# Fitting an antibody to the charged surface of an ABM domain

Charged protein surfaces are awkward to bind: a carboxylate gives up water when buried, and its new partner must repay that cost. The site considered here, on an ABM domain-containing protein from Dermatophilaceae, combined an acidic helix and loop with a basic strand and some nonpolar side chains. The binder was an antibody Fv.

Target sequence: MTSFYAEFTAAAGREDDCARLVADYTQATRAEEGCVVFEPYVERDRPRRYFIYEVYEDDQAFADHVASPHGVQFNEQLGDVIEEDASRLKFLDRPPLND

Starting design: VH: EVQLVESGGGLVQPGGSLRLSCAASGFPSSSKKIHWVRQAPGKGLEWVAYIKPSLGSTSYADSVKGRFTISADTSKNTAYLQMNSLRAEDTAVYYCARHILELGLLRMYWGQGTLVTVSS VL: DIQMTQSPSSLSASVGDRVTITCRASQSVDNEVAWYQQKPGKAPKLLIYSADTLDSGVPSRFSGSRSGTDFTLTISSLQPEDFATYYCQQHYETPLTFGQGTKVEIK

A model of the two together, with the target as the first chain:
């Protein structure tokens, strides 16, 4: 499993554009065979601040997602409407749990 | 192919002005920040400013704030650095640089630089 | 501002030697670190981006790695054309900041 969250900040005045891009991307990404989780959120007190939890079956599924036509297009279009040049990814490991 | 070409460098007296240009070609998108970075003779690299053309947002290093103005003409794929009230310490090679997103990773491209000399 | 502390400032090595250059970021910069080679009178040439991704056309003897806020550039077998100054750079936030440079000289 390849797990991470993506974060970025929609630019002031571009909130609706950013939301539309994220909504379309969510639909396309959830249709990928290798996508296990794709759940976008915004911070309650900072609603322009996105947090997207993502899980892919393996590193290859993640690589395929990044290289996909919808992935390439989204990442370029997102850059037009966010404060960053691209989303930032924070990769995650599962902590030891007593189960 | 991706290319950045700086121009407008030269010799100027202290207190004078110069305008630098950064012409971009071959970039898949014009949305990424365009940076100016300078290198004084025999010194390291110092970031100067950026513009994000899609937003018009700008940022400046403290050393140039109030004296330099960055702008862009997206129809010409060109960024400009207007340098006013020039000082001897502004003497440097000025590079423009810009990211491209390659498979989710930011890769920075650089121009070849233009020399600015501020001297009496 | 994020400080990039690069070491060593200079080194002497022979052709064929393994060379290691390090940078430490003063705070987390994720993988947003690049390594450049610069020869006199030339612009910086990108070697490594995203901490460990080799740029196209760069020889495979160059590699990058990250451990937390510590970043390393390695040249596995130094060649005559590798004598240059090397810089690390973070692009996590502005101001973009660079290491002070490492001059690699032939012994």
């Amino acid at each position: 499993m390849t797990s991470f969250y993506a974060e970025f900040t929609a630019a002031a005045g571009r909130e609706d554009d950013c939301a539309r891009l994220v909504a379309d991307y969510t639909q396309a990404t959830r249709a990928e065979e290798g996508c296990v989780v794709f759940e976008p959120y915004v911070e309650r007190d900072r609603p322009r601040r996105y947090f997207i939890y993502e899980v892919y079956e393996d590193d290859q599924a993640f690589a395929d997602h990044v290289a996909s036509p919808h992935g390439v297009q989204f990442n370029e279009q997102l850059g037009d409407v966010i404060e960053e040049d691209a989303s930032r990814l924070k990769f995650l490991d599962r902590p030891p749990l007593n189960d | 192919e991706v290319q950045l070409v700086e121009s407008g460098g030269g010799l100027v007296q202290p207190g004078g002005s110069l305008r630098l240009s950064c012409a971009a070609s071959g970039f898949p998108s014009s949305s990424k920040k365009i940076h100016w970075v300078r290198q004084a003779p025999g010194k390291g690299l110092e970031w100067v400013a950026y513009i994000k053309p899609s937003l018009g947002s700008t940022s400046y290093a403290d050393s140039v704030k109030g004296r330099f103005t960055i702008s862009a003409d997206t129809s010409k794929n060109t960024a400009y650095l207007q340098m006013n009230s020039l000082r001897a310490e502004d003497t440097a090679v000025y590079y423009c640089a810009r990211h491209i997103l390659e498979l989710g990773l930011l890769r920075m491209y650089w121009g070849q630089g233009t020399l600015v000399t501020v001297s009496s | 501002d994020i400080q990039m502390t690069q070491s060593p400032s200079s080194l002497s090595a022979s052709v064929g030697d393994r060379v290691t250059i390090t940078c430490r970021a003063s705070q987390s910069v994720d993988n947003e670190v690049a390594w450049y080679q610069q020869k006199p009178g030339k612009a910086p040439k990108l070697l490594i981006y995203s901490a460990d991704t080799l740029d196209s056309g760069v020889p495979s003897r160059f590699s990058g790695s990250r451990s937390g806020t510590d970043f390393t550039l390695t040249i596995s077998s130094l060649q005559p054309e590798d004598f240059a100054t090397y810089y690390c750079q973070q692009h996590y936030e502005t101001p973009l900041t660079f290491g002070q440079g490492t001059k690699v000289e032939i012994k």

All structures were computed, and every statement about binding is a prediction from a modeled interface, not a measurement. H: and L: mark the antibody's heavy and light chains, each numbered sequentially; unprefixed residues belong to the target. Each candidate was compared with the parent sequence, the best design up to that point.

## 1. H:Lys52Arg/H:Leu55Ile

In CDR-H2, H:Lys52 formed a salt bridge with Asp85 and hydrogen-bonded to the backbone of Gly79 and Glu84, while H:Leu55 rested against Ala11. Predicted affinity fell.

Arginine kept those bonds and added the Glu83 backbone, and isoleucine still met Ala11. Nearby contacts shifted, however, and H:Lys33 traded its backbone hydrogen bond to Asp85 for a salt bridge. The bulkier cation may have disturbed the fit, but neither substitution was tested alone.

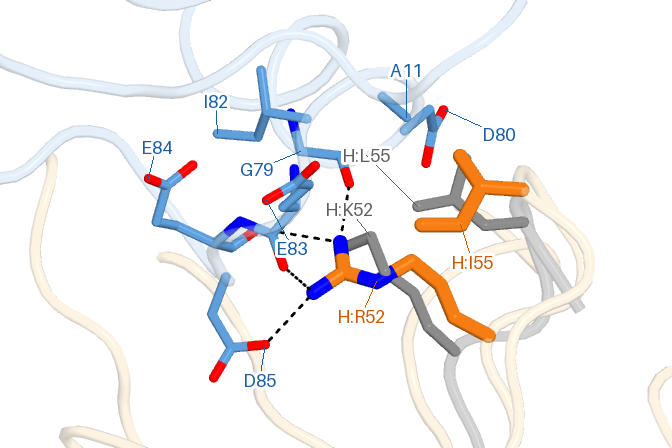
H:Lys52Arg/H:Leu55Ile near Ala11, Gly79 and Asp85, with old side chains gray, new ones orange and target residues blue. Dashes in these pictures mark polar contacts in a single prediction; a bond that most other predictions lack is treated as absent in the text.

## 2. H:Lys32Asn/H:Ser54Ala

H:Lys32, in CDR-H1, paired with Glu76 and leaned on Asp85. H:Ser54, in CDR-H2, hydrogen-bonded to the Asp80 backbone. This candidate was expected to be a weaker binder.

Asparagine and alanine still touched Asp85 and Asp80, respectively, but the salt bridge and hydrogen bond were gone. Removing a charge and a hydroxyl probably left this acidic surface less well compensated.

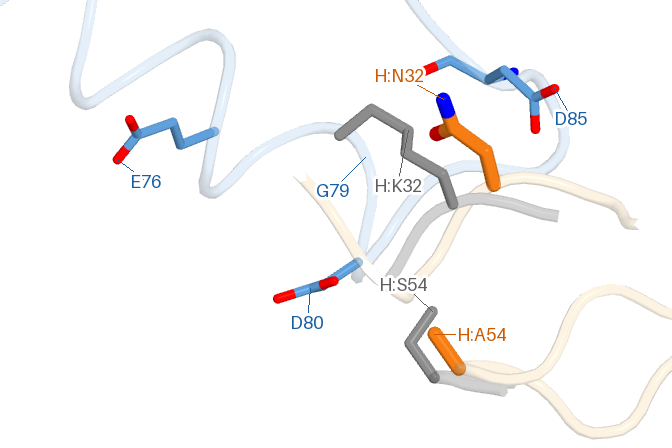
H:Lys32Asn/H:Ser54Ala with Glu76, Gly79, Asp80 and Asp85.

## 3. H:Lys32Arg

The lysine spanning Glu76 and Asp85 became arginine. Predicted binding was essentially unchanged, and the parent sequence stayed.

Arginine preserved both contacts and added hydrogen bonds to the backbone of Asn75 and Asp85. Such bonds replace bonds to water, which may explain the lack of net benefit.

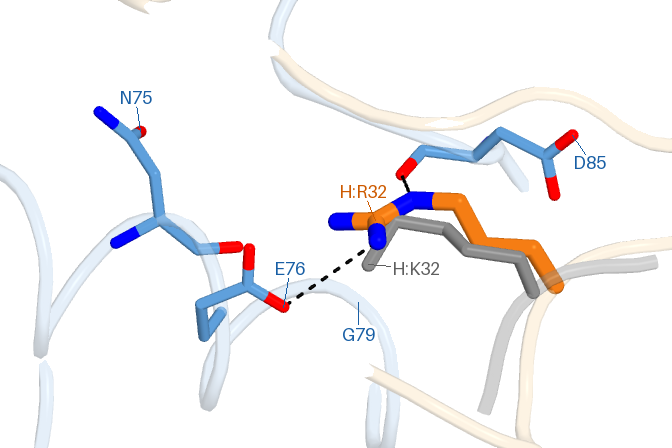
H:Lys32Arg among Asn75, Glu76, Gly79 and Asp85.

## 4. H:Lys32Arg/H:Leu103Asp

The same substitution at the Glu76 salt bridge was joined by one in CDR-H3, where H:Leu103 lay against Ala67. There was no clear predicted gain or loss.

Arginine bonded as before, aspartate only grazed Val66, and H:Leu101 lost touch with Ala86. The leucine at H:103 apparently contributed little.

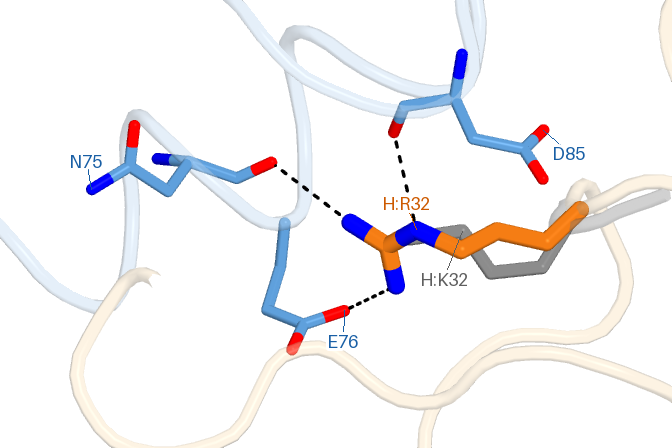
H:Lys32Arg beside Asn75, Glu76 and Asp85.

## 5. H:Ser29Tyr/L:Tyr92Met

H:Ser29, in CDR-H1, only brushed Glu76 and Asp80. L:Tyr92, in CDR-L3, lay along Arg88 and hydrogen-bonded to it through its own backbone. The result was a predicted loss.

The new tyrosine found no lasting partner. Methionine kept the backbone bond but not the packing, and the H:Lys32 salt bridge to Glu76 also disappeared. An aromatic ring may suit Arg88 better, although either substitution could have been responsible.

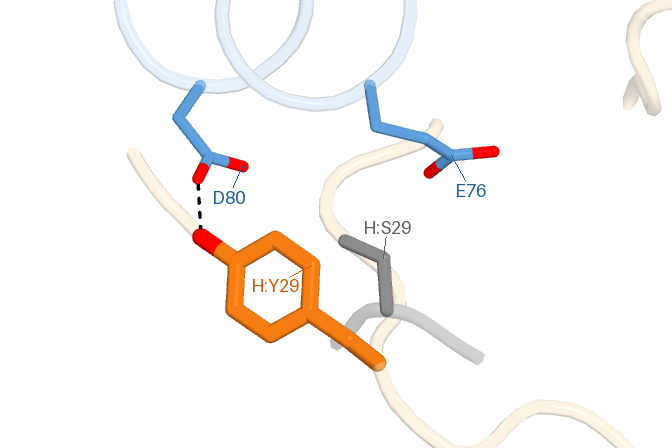
H:Ser29Tyr near Glu76 and Asp80.

## 6. H:Ser31Arg/H:Lys33Asn

Within CDR-H1, H:Ser31 hydrogen-bonded to Asp80, while H:Lys33 pressed against Asp85 and bonded to it through the antibody backbone. Predicted binding was weaker.

The pose shifted. Both new residues and H:Tyr50 hydrogen-bonded to Asp85, but the salt bridges from H:Lys32 to Glu76 and H:Lys52 to Asp85 were lost. Net charge was unchanged, which suggested that the placement of the cations mattered.

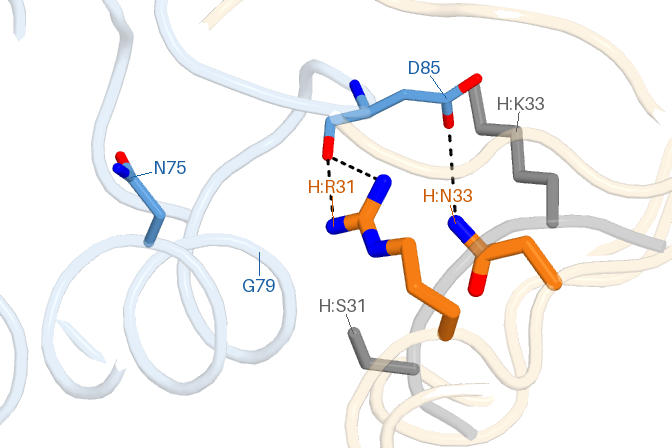
H:Ser31Arg/H:Lys33Asn with Asn75, Gly79 and Asp85, the old binder overlaid on the new pose.

## 7. H:Ser31Gly

This substitution removed the side chain that touched and hydrogen-bonded to Asp80. Predicted affinity rose, and the candidate became the parent sequence.

Glycine hardly reached Asp80. H:His99 also lost its hydrogen bond to Asp85, and H:Leu101 its contact with Ala86, so the contacts did not explain the gain. Glycine's backbone freedom may have eased the loop's fit.

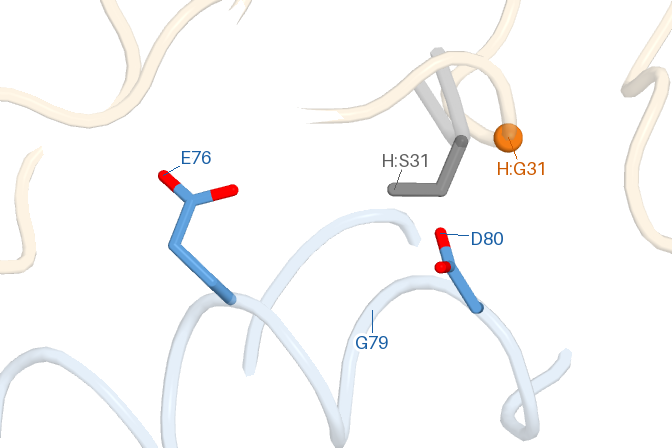
H:Ser31Gly near Glu76, Gly79 and Asp80.

## 8. H:Lys32Arg

With glycine now next door, the lysine contacting Glu76 and Asp85 was again replaced by arginine. Predicted affinity held level, and lysine was retained.

The backbone bonds to Asn75 and Asp85 reappeared, and H:Ser29 gained a hydrogen bond to Asp80. Either cation seemed adequate here.

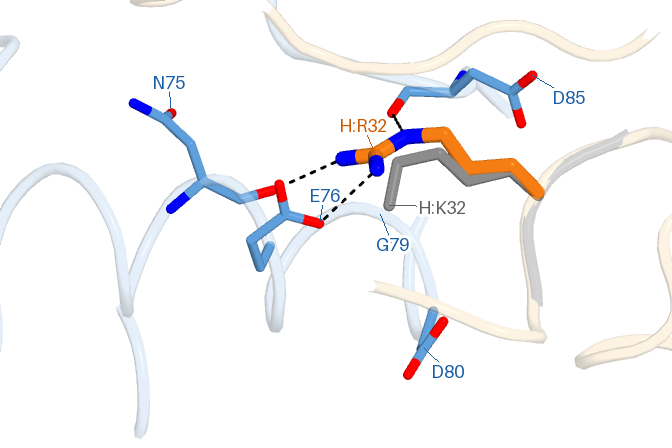
H:Lys32Arg with Asn75, Glu76, Gly79, Asp80 and Asp85.

## 9. H:Gly31Asp/L:Asp30Leu

H:Gly31 scarcely touched Asp80, whereas L:Asp30, in CDR-L1, formed a salt bridge with Lys90. The candidate was expected to bind about as well as the parent sequence, which it did not replace.

The new aspartate met Gly79 and bonded to the Asp80 backbone, bringing like charges close. Leucine lay against Arg88 and Lys90. H:His99 and H:Leu101 regained their lost contacts, while H:Lys32 lost its salt bridge and H:Ser54 left Asp80. Gains and losses may have cancelled.

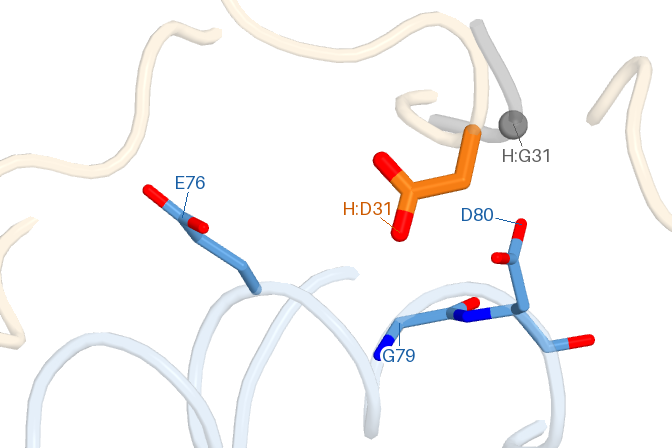
H:Gly31Asp near Glu76, Gly79 and Asp80.

## 10. H:Lys32Arg/H:Gly104Leu

Arginine again replaced the lysine paired with Glu76, and leucine replaced a CDR-H3 glycine that only skimmed Val66 and Asn75. This candidate was expected to be a stronger binder, and both substitutions entered the parent sequence.

H:Leu104 settled against Phe62, Val66 and Asn75. Arginine made its usual bonds, H:Ser29 bonded to Asp80, and H:Leu101 returned to Ala86. Since arginine alone had been neutral in the same parent sequence, the gain probably came from leucine shielding nonpolar helix surface from water, though leucine was never tested without it.

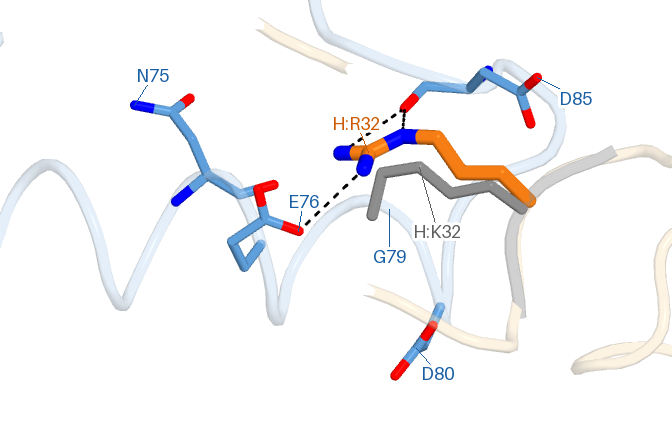
H:Lys32Arg alongside Asn75, Glu76, Gly79, Asp80 and Asp85.

## 11. H:Ser30Gly

H:Ser30, in CDR-H1, had no persistent contact with the target. Predicted binding stayed about the same, and serine remained.

Glycine made no contact either. Whatever had favored glycine at H:31 apparently did not extend to its neighbor.

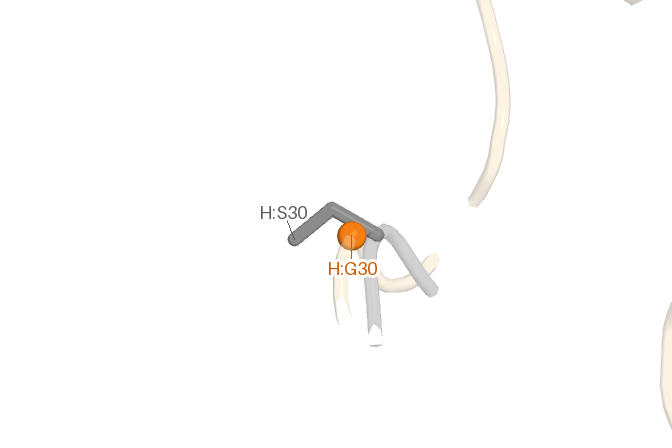
H:Ser30Gly, with no target residue close enough to draw.

## 12. H:Ser30Gly/L:Glu93Asp

The same serine was replaced together with L:Glu93 in CDR-L3, which also lacked a stable partner. Predicted affinity did not appreciably move, and neither substitution was kept.

Both new residues stayed clear of the target. Shortening an unengaged acid preserved its charge and presumably altered little else.

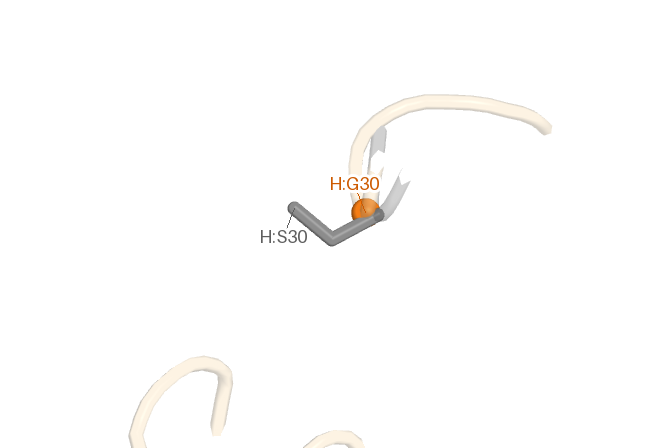
H:Ser30Gly, with no target residue within drawing range.

## 13. H:Leu103Gly

H:Leu103, which now rested on Val66, lost its side chain. Predicted binding was comparable, so the parent sequence stood.

Glycine only grazed Val66, and H:Leu101 slipped off Ala86. Like the earlier aspartate, this suggested that packing at H:103 was dispensable.

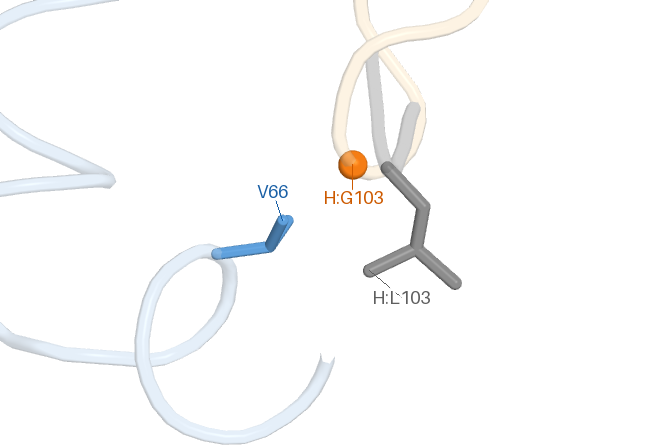
H:Leu103Gly beside Val66.

## 14. H:Ile34Leu

H:Ile34, at the end of CDR-H1, made no sustained target contact. The substitution was predicted to be neutral and was not carried forward.

Leucine likewise stayed out of the interface. This position usually faces an antibody's core, which probably accommodated either isomer.

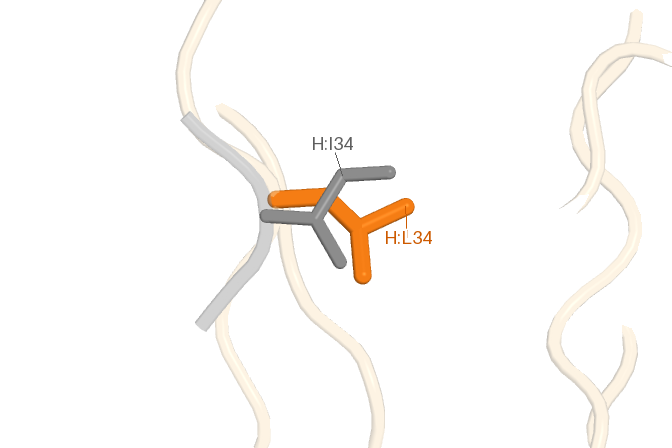
H:Ile34Leu, with no target residue near enough to show.

## 15. H:Lys52Glu

This substitution reversed the charge of the residue that bound Asp85 and the backbone of Gly79 and Glu84. Predicted affinity fell sharply, and lysine stayed.

Glutamate kept only a faint contact with Gly79. H:Lys33 picked up Asp85 and the Glu83 backbone, and H:Gly31 bonded to Asp80, without making up the loss. A carboxylate cannot donate hydrogen bonds to backbone carbonyls and was probably repelled by the acidic loop.

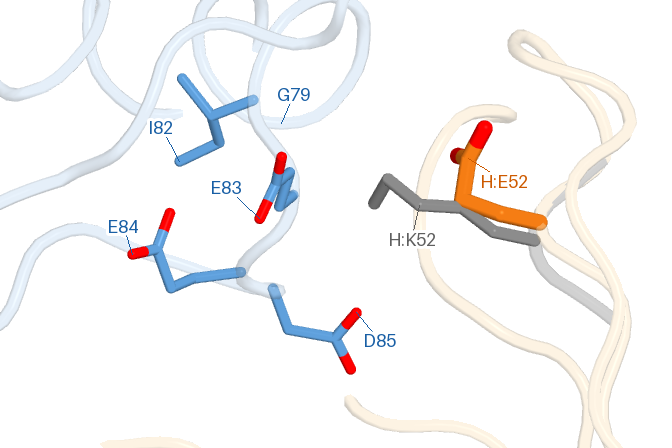
H:Lys52Glu facing Gly79, Ile82, Glu83, Glu84 and Asp85.

## 16. L:Thr94Val

L:Thr94, in CDR-L3, had no steady partner on the target. The candidate was expected to bind much like the parent sequence, which was retained.

Valine found no partner either. Exchanging a hydroxyl for a methyl group presumably mattered little away from the contact surface.

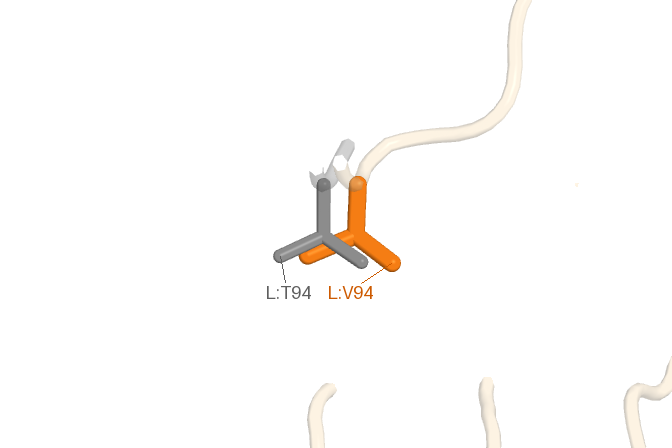
L:Thr94Val, with no target residue close enough to appear.

## What the predictions favored

The best design was candidate 10, carrying H:Ser31Gly/H:Lys32Arg/H:Gly104Leu. Its modeled interface was confident, and its predicted binding was far stronger than that of the starting design.

Final design: VH: EVQLVESGGGLVQPGGSLRLSCAASGFPSSGRKIHWVRQAPGKGLEWVAYIKPSLGSTSYADSVKGRFTISADTSKNTAYLQMNSLRAEDTAVYYCARHILELLLLRMYWGQGTLVTVSS VL: DIQMTQSPSSLSASVGDRVTITCRASQSVDNEVAWYQQKPGKAPKLLIYSADTLDSGVPSRFSGSRSGTDFTLTISSLQPEDFATYYCQQHYETPLTFGQGTKVEIK

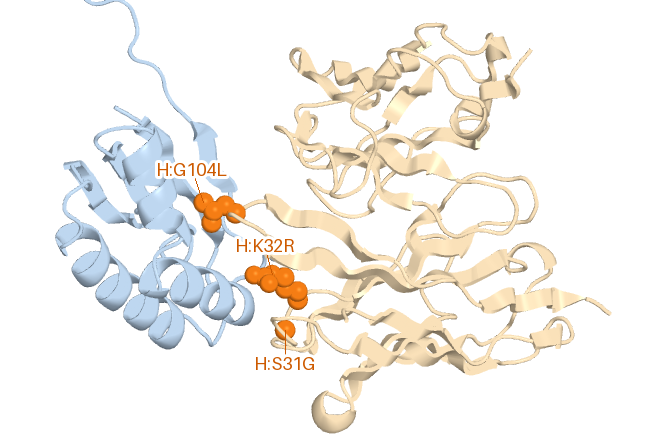
The whole final complex, with the target pale blue, the binder pale orange and side chains that differ from the start as orange spheres.

Along the acidic stretch from Glu76 to Asp85, the predictions favored well-placed cations: lysine at H:52, and either lysine or arginine at H:32. H:Lys33 against Asp85 and H:Ser54 at the Asp80 backbone supported them, although each was changed only alongside another substitution. Glycine outperformed serine at H:31, for reasons the contacts left open.

The helical patch of Phe62, Val66 and Asn75 appeared to reward a hydrophobic side chain at H:104, while H:103 was permissive. H:Leu101 and H:Leu106 covered Ala86 but were never varied. At the basic strand, the model placed L:Glu32 and L:Tyr92 against Arg88 and L:Asp30 against Lys90, though that aspartate did not appear essential.

The predictions argued most strongly against an acid at H:52, and more tentatively against removing or relocating the CDR-H1 cations or giving up the ring at L:92. Substitutions away from the target offered no predicted benefit, and extra hydrogen bonds alone were a poor guide. The favored binder met the acidic loop with precisely placed positive charge and covered the nonpolar patch beside it.